# Tuning a minibinder against a DUF2513 protein

The target was a DUF2513 domain-containing protein from Celeribacter halophilus, possibly a single domain of the full protein. Its site was largely helical, bordered by loops and strands, and mixed hydrophobic side chains with charged ones.

Target sequence: MKRDPQIVRKILLEMETSEVNHFEEKLAIRGVLSKADTEQGKQNRTRAEHIRWMMDEGLIGMVPGSDVHVRVTAKGCDFLDAVRNDKIWKRTLDKLKVVGGEASLDVIKSIASKILLSVIESGLNQ

Starting design, an 81-residue minibinder: SGKRPIMHIYEFLRENAKSYTADEKVEALQRMIDWVKATPFYNQNIVDFSNELIEVYEKYADDPEKAAEEARKVYEKYMNQ

In silico complex, binder last:
Amino acid sequence: MKRDPQIVRKILLEMETSEVNHFEEKLAIRGVLSKADTEQGKQNRTRAEHIRWMMDEGLIGMVPGSDVHVRVTAKGCDFLDAVRNDKIWKRTLDKLKVVGGEASLDVIKSIASKILLSVIESGLNQ
Amino acid sequence: SGKRPIMHIYEFLRENAKSYTADEKVEALQRMIDWVKATPFYNQNIVDFSNELIEVYEKYADDPEKAAEEARKVYEKYMNQ
Repeated sequence: MKRDPQIVRKILLEMETSEVNHFEEKLAIRGVLSKADTEQGKQNRTRAEHIRWMMDEGLIGMVPGSDVHVRVTAKGCDFLDAVRNDKIWKRTLDKLKVVGGEASLDVIKSIASKILLSVIESGLNQ
Repeated sequence: SGKRPIMHIYEFLRENAKSYTADEKVEALQRMIDWVKATPFYNQNIVDFSNELIEVYEKYADDPEKAAEEARKVYEKYMNQ
């Protein structure tokens, strides 16, 4: 699996605008079993892999009593707060490219938070 | 436990029993094993279930009704653990 932090951020932004979102496990599994390797099947697998990764990291959790619906956790909200701003996010991605482009979600959040703090401190020193 | 992924695998193969040959079912299950092992979906029950189904479809390639019967028994074993 190739981990893509742009997909993580996209999923969190989408979930922020919705009250309830579904876990696409069924669609991914059916896509793997299918004889046709469609672009939609690839997208379904990629999304499900990233949702599962985000669940393992604690950013997303299952809605109680649901087999298919997920919600953003407090940790997921904190991550999104650090990476929501497009300018902060672009600078975060630029720093990730310098170090080879792969890092844990905790490291990505730390980079984004440090950039955000630097912007705030610059404004306060003016 | 992996029961929900196992349910989805079984349901797909049952729904598509007439449109998949035995070899195509084996190939699909091998893709499932490879995908599960390479992703956060990894669960040994899913791998074991898929391997047991591969054995069924290989053994009963010429007997689809027997293959379906044996596949159902494998499915029930994993759902009753």

All structures and binding effects described here came from computational prediction, not from laboratory tests. In each round, a script mutated the binder, and the variant was compared with the parent, the best design up to that point. Mutations always refer to binder residues.

## The binder's helices against target I29 and L33

Round 1 tried P5S+A28L. P5, in helix 1, had rested against target E25 and I29, and A28, in helix 2, against target L33. With both mutations, the binder was expected to bind far less tightly. No reliable pose emerged, so there were no new contacts to read. Leucine may have crowded a tight space, or serine may have been too polar, but the pair could not be separated.

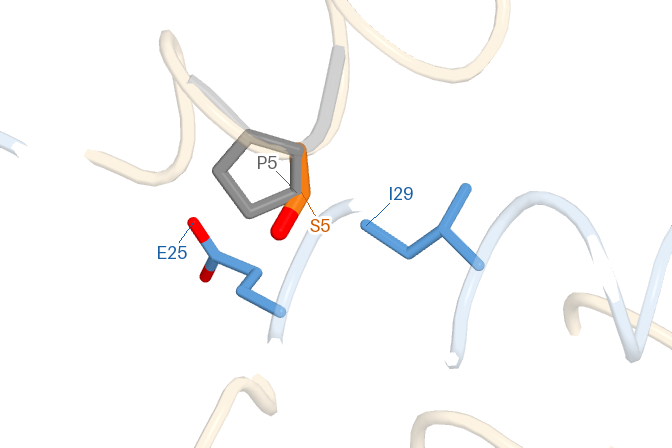
P5S laid onto the parent's pose near target E25 and I29, with the old side chain gray, the new one orange and target residues blue. In every panel, a dashed line is a polar contact in that particular model; only those that persist from model to model count as bonds in the text.

Round 2 tried F12N+Y20D. F12, in helix 1, had lain against target R30 and L33. Y20, in the following loop, had leaned on target K35 and hydrogen-bonded to the backbone of L33 and K35. With these mutations in place, the modelled binder plausibly bound worse. N12 kept the same neighbors, but D20 only grazed K35. The pose shifted, costing binder E15 its salt bridge and S19 its backbone hydrogen bond. Short polar side chains probably could not replace the rings' reach and surface.

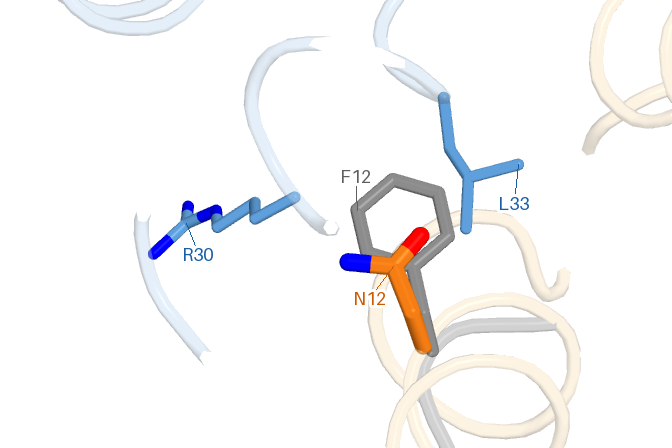
F12N near target R30 and L33, with the old binder laid onto the new pose.

Round 3 tried R4K+E15D, both in helix 1. R4 had touched target D67, and E15 had formed a salt bridge with target R30. Provided both were present, the binder's grip was predicted to hold about steady. K4 gained a salt bridge with D67, while the shorter D15 lost steady contact. The changes may have cancelled, or neither mattered much. The starting design remained the parent.

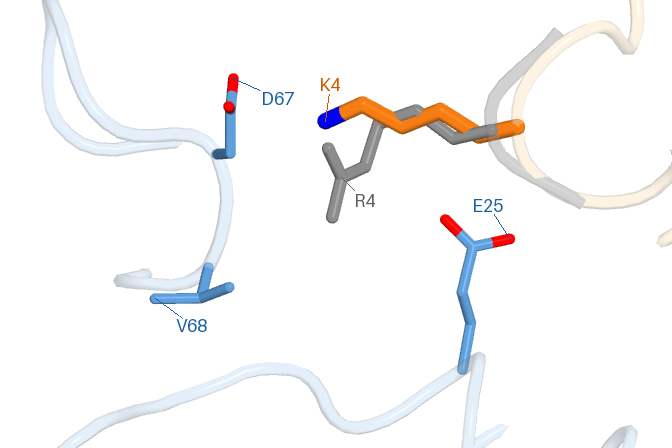
R4K beside target E25, D67 and V68.

Round 4 tried H8L+E27D. H8, in helix 1, had touched target K26 and I29, while E27, in helix 2, had no lasting target contact. Seemingly, the variant's computed affinity was higher than the parent's, and both mutations were carried forward. L8 sat against I29, and D27 still made no steady contact. Elsewhere, binder R4 reached target V68, and binder W35 lost its hydrogen bond to target E49. A hydrophobic leucine plausibly suited I29 better than histidine, although neither mutation was tested alone.

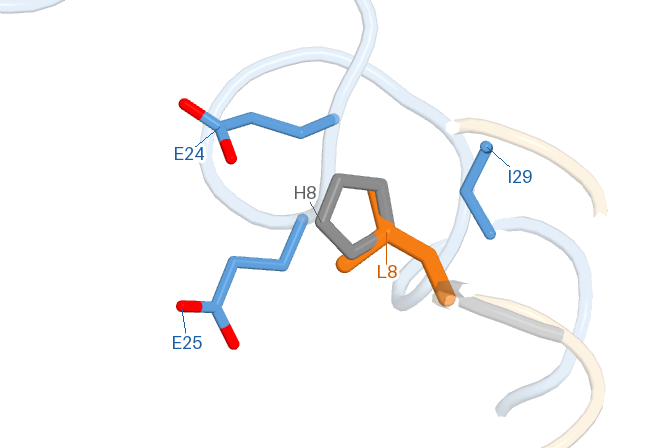
H8L near target E24, E25 and I29, with the old binder laid onto the new pose.

Round 5 tried P5F. In the new parent, the proline only brushed target I29 and V68. Against the target, the variant was predicted to perform better than the parent, so P5F was kept. F5 settled against both residues. Its larger hydrophobic ring likely filled space that proline had left open.

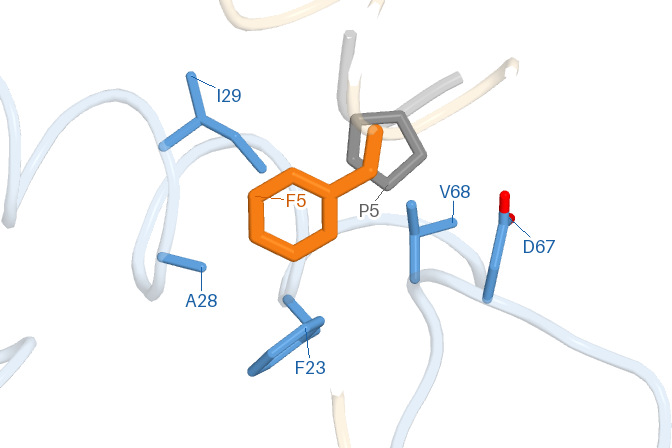
P5F among target F23, A28, I29, D67 and V68.

Round 6 tried A28W, replacing the helix 2 alanine that sat against target L33. With A28W, the binder was expected to bind much less tightly, and the prediction yielded no dependable pose. Together with the earlier variant containing leucine here, this suggested that the helix approached L33 too closely to admit a bulky side chain.

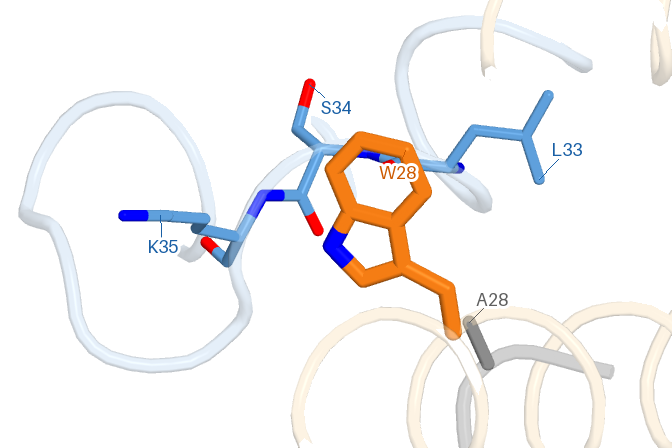
A28W beside target L33, S34 and K35.

## The loops and the flanks of the helices

Round 7 tried G2N+P40Y. G2, near the binder's N terminus, had grazed target D67. P40, in the loop after helix 2, now lay on target M55 and M62. With the pair in place, the modelled binder plausibly bound far worse. N2 made no steady contact, and Y40 lay against target M1, R52 and W53 instead. Binder W35 also lost a hydrogen bond to the backbone of target A48. Proline's compact, rigid ring may have positioned the loop, though losing glycine's flexibility could also have contributed.

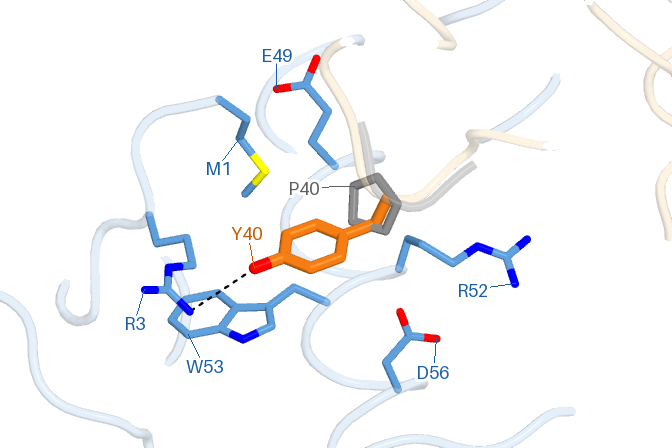
P40Y near target M1, R52 and W53, with the old binder laid onto the new pose.

Round 8 tried R4A+M32A. R4 had a salt bridge with target E24, a backbone hydrogen bond to D67 and contact with V68. M32, in helix 2, had covered target I29, V32 and L33. Provided both alanines were present, the binder's hold was predicted to loosen. A4 only skimmed V68, and A32 scarcely reached the hydrophobic patch. Lost side-chain reach at either position could explain the decline.

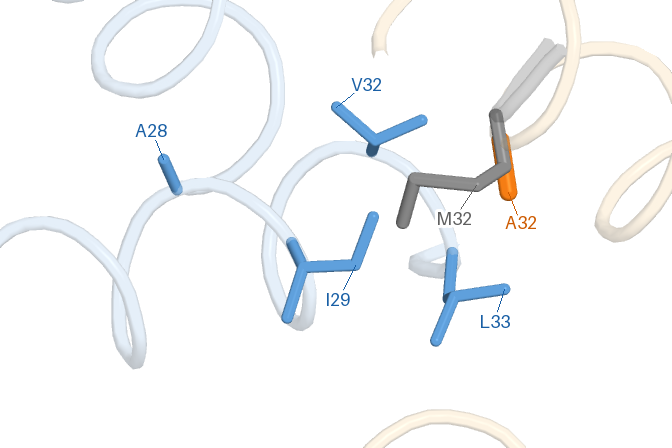
M32A facing target A28, I29, V32 and L33.

Round 9 tried F12V+M32G. F12 had rested on target R30 and L33, and M32 on target I29, V32 and L33. The variant's computed affinity appeared lower than the parent's. V12 retained its neighbors, but G32 made only glancing contact with V32 and L33. Both mutations removed bulk around L33, probably leaving it less well covered, and glycine also tends to destabilize helices.

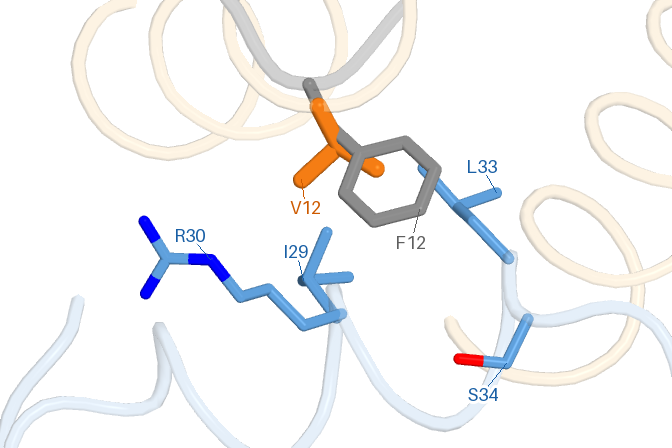
F12V beside target I29, R30, L33 and S34.

Round 10 tried W35Y+F41Y. W35, in helix 2, had contacted target V32, R52 and M55 and hydrogen-bonded to the backbone of A48. F41, in the next loop, had nestled among target M55, M62, D67, V68 and V70. Against the target, the variant was predicted to perform far worse than the parent. Y35 kept only V32 and R52, and Y41 only M62. Tyrosine probably could not reproduce tryptophan's shape and hydrogen bond, while an added hydroxyl at 41 may have suited that mostly hydrophobic pocket poorly.

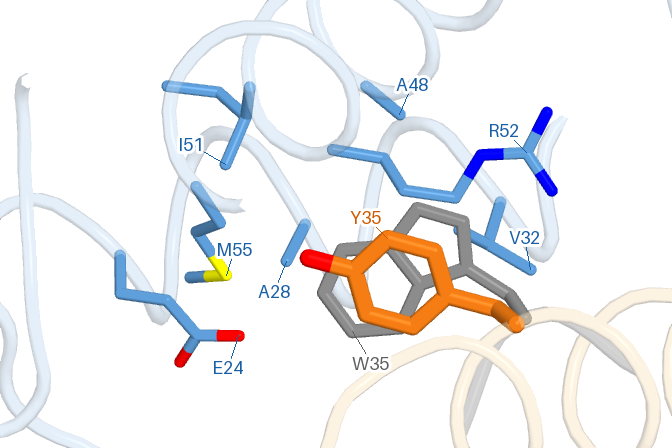
W35Y among target V32, A48, I51, R52 and M55.

## Around target K35 and D67

Round 11 tried Y20W. The tyrosine had leaned on target K35 and hydrogen-bonded to the backbone of L33 and K35. With Y20W, the binder was expected to bind about as tightly, and the parent was retained. W20 still lay against K35, but those hydrogen bonds disappeared, as did the one from binder S19. A broad ring against lysine's carbon chain was apparently enough to compensate.

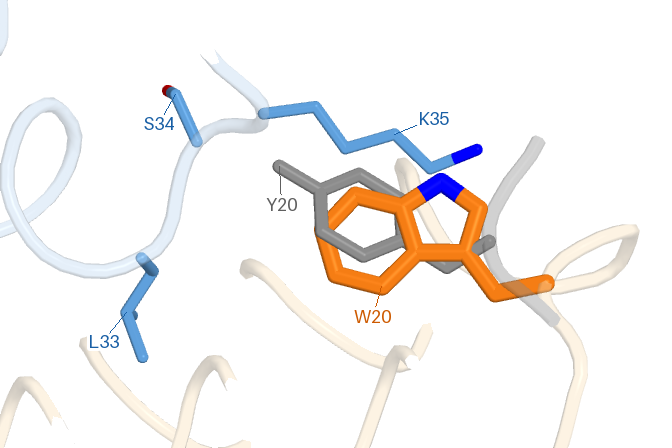
Y20W beside target L33, S34 and K35.

Round 12 tried F12L+Y20I, replacing the rings that met target R30 and L33, and target L33 and K35, respectively. With these in place, the modelled binder plausibly bound worse. L12 added contacts with target K26 and I29, but I20 had no steady partner, and binder S19 lost its hydrogen bond. The results with aspartate, tryptophan and isoleucine suggested that position 20 needed a ring's reach, although both weaker variants also changed F12.

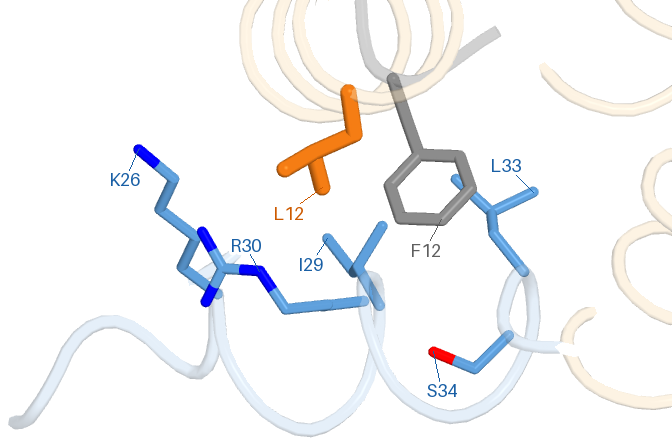
F12L among target K26, I29, R30, L33 and S34.

Round 13 tried S19I+R31A. S19, ending helix 1, had a backbone hydrogen bond to target K35. R31, in helix 2, had hydrogen-bonded to the backbone of target V32, L33 and S34, while pressing against the like-charged R45. Provided both mutations were present, the hold was predicted to loosen. I19 preserved its backbone bond, whereas A31 merely brushed V32. Losing arginine's contacts probably outweighed any relief from charge repulsion.

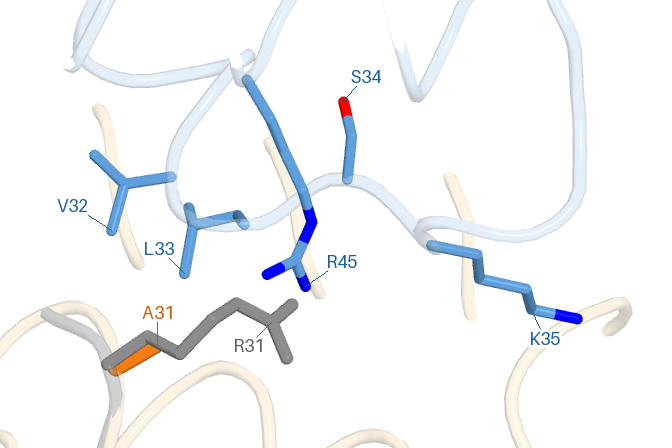
R31A near target V32, L33, S34, K35 and R45.

Round 14 tried K3N+R4K at the start of helix 1. Both original residues had backbone hydrogen bonds to target D67, and R4 also met target E24 and V68. Seemingly, the variant's computed affinity matched the parent's, so neither mutation was kept. Both backbone bonds survived, while K4 lay against D67 and gave up the E24 salt bridge and V68 contact. This segment likely relied more on backbone placement than on these particular side chains.

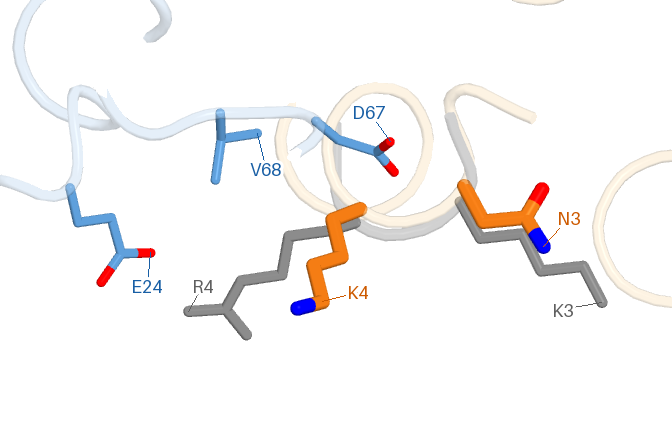
K3N+R4K near target E24, D67 and V68.

## Helix 2 and the loop beyond it

Round 15 tried R31Y+M32Q. R31 had bonded to the backbone of target V32, L33 and S34 beside the positive R45, and M32 had covered target I29, V32 and L33. Against the target, the variant was predicted to outperform the parent, and both mutations were carried forward. Y31 lay against V32 and R45, hydrogen-bonding to R45's backbone and to target E49. Q32 still reached V32 and L33, and binder D27 gained a salt bridge with R45. Tyrosine plausibly removed the repulsion while, unlike alanine, supplying contacts of its own, but its effect was not isolated from glutamine's.

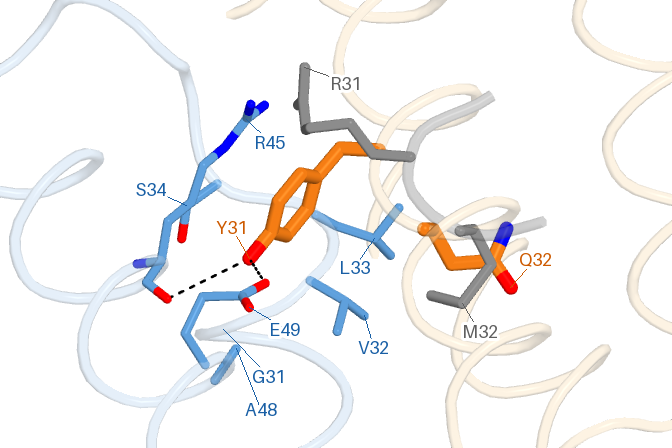
R31Y+M32Q among target V32, L33, R45, A48 and E49.

Round 16 tried F41T. The loop phenylalanine had sat among target M55, M62, D67, V68 and V70. With F41T, the binder was expected to bind far less tightly. T41 made no lasting contact, and binder T39 and P40 lost their contacts with target R52 and M55, respectively. This single mutation suggested that the ring anchored the whole loop.

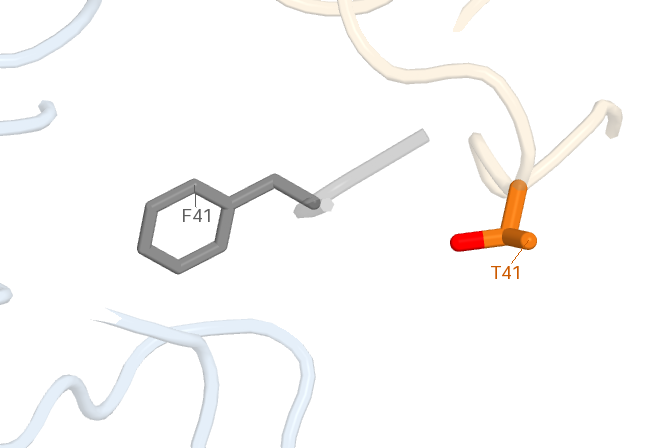
F41T, with the old binder laid onto the new pose.

## What the target wanted from a binder

The best design came from round 15 and carried P5F+H8L+E27D+R31Y+M32Q. It had a confidently modelled interface and was predicted to bind far better than the starting design.

Final design: SGKRFIMLIYEFLRENAKSYTADEKVDALQYQIDWVKATPFYNQNIVDFSNELIEVYEKYADDPEKAAEEARKVYEKYMNQ

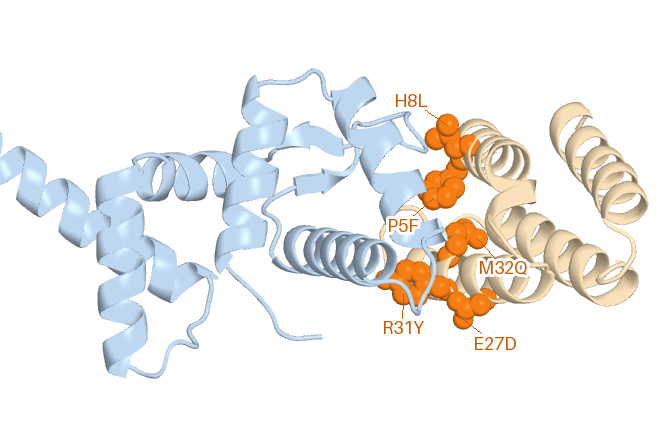
The final complex, with the target pale blue, the binder pale orange and side chains that differ from the start shown as orange spheres.

The predictions favored hydrophobic coverage of target I29, L33 and V68 by binder F5, L8 and F12, and F41 in the pocket formed by target M55, M62, V68 and V70. Single mutations supported phenylalanine at 5 and 41 and a small residue at 28. The case for L8, F12, W35 and P40 rested on paired mutations and was less certain.

They also favored an aromatic ring at binder position 20 against target K35, tyrosine at 31 with an acidic residue at 27 near target R45, and a side chain at 32 long enough to reach target V32 and L33. Conservative changes at binder positions 3, 4 and 15 were tolerated. The clearest things to avoid were bulk at 28 and a small polar residue at 41, followed by stripping the side chains at 31 or 32 and swapping W35 and F41 together for tyrosines.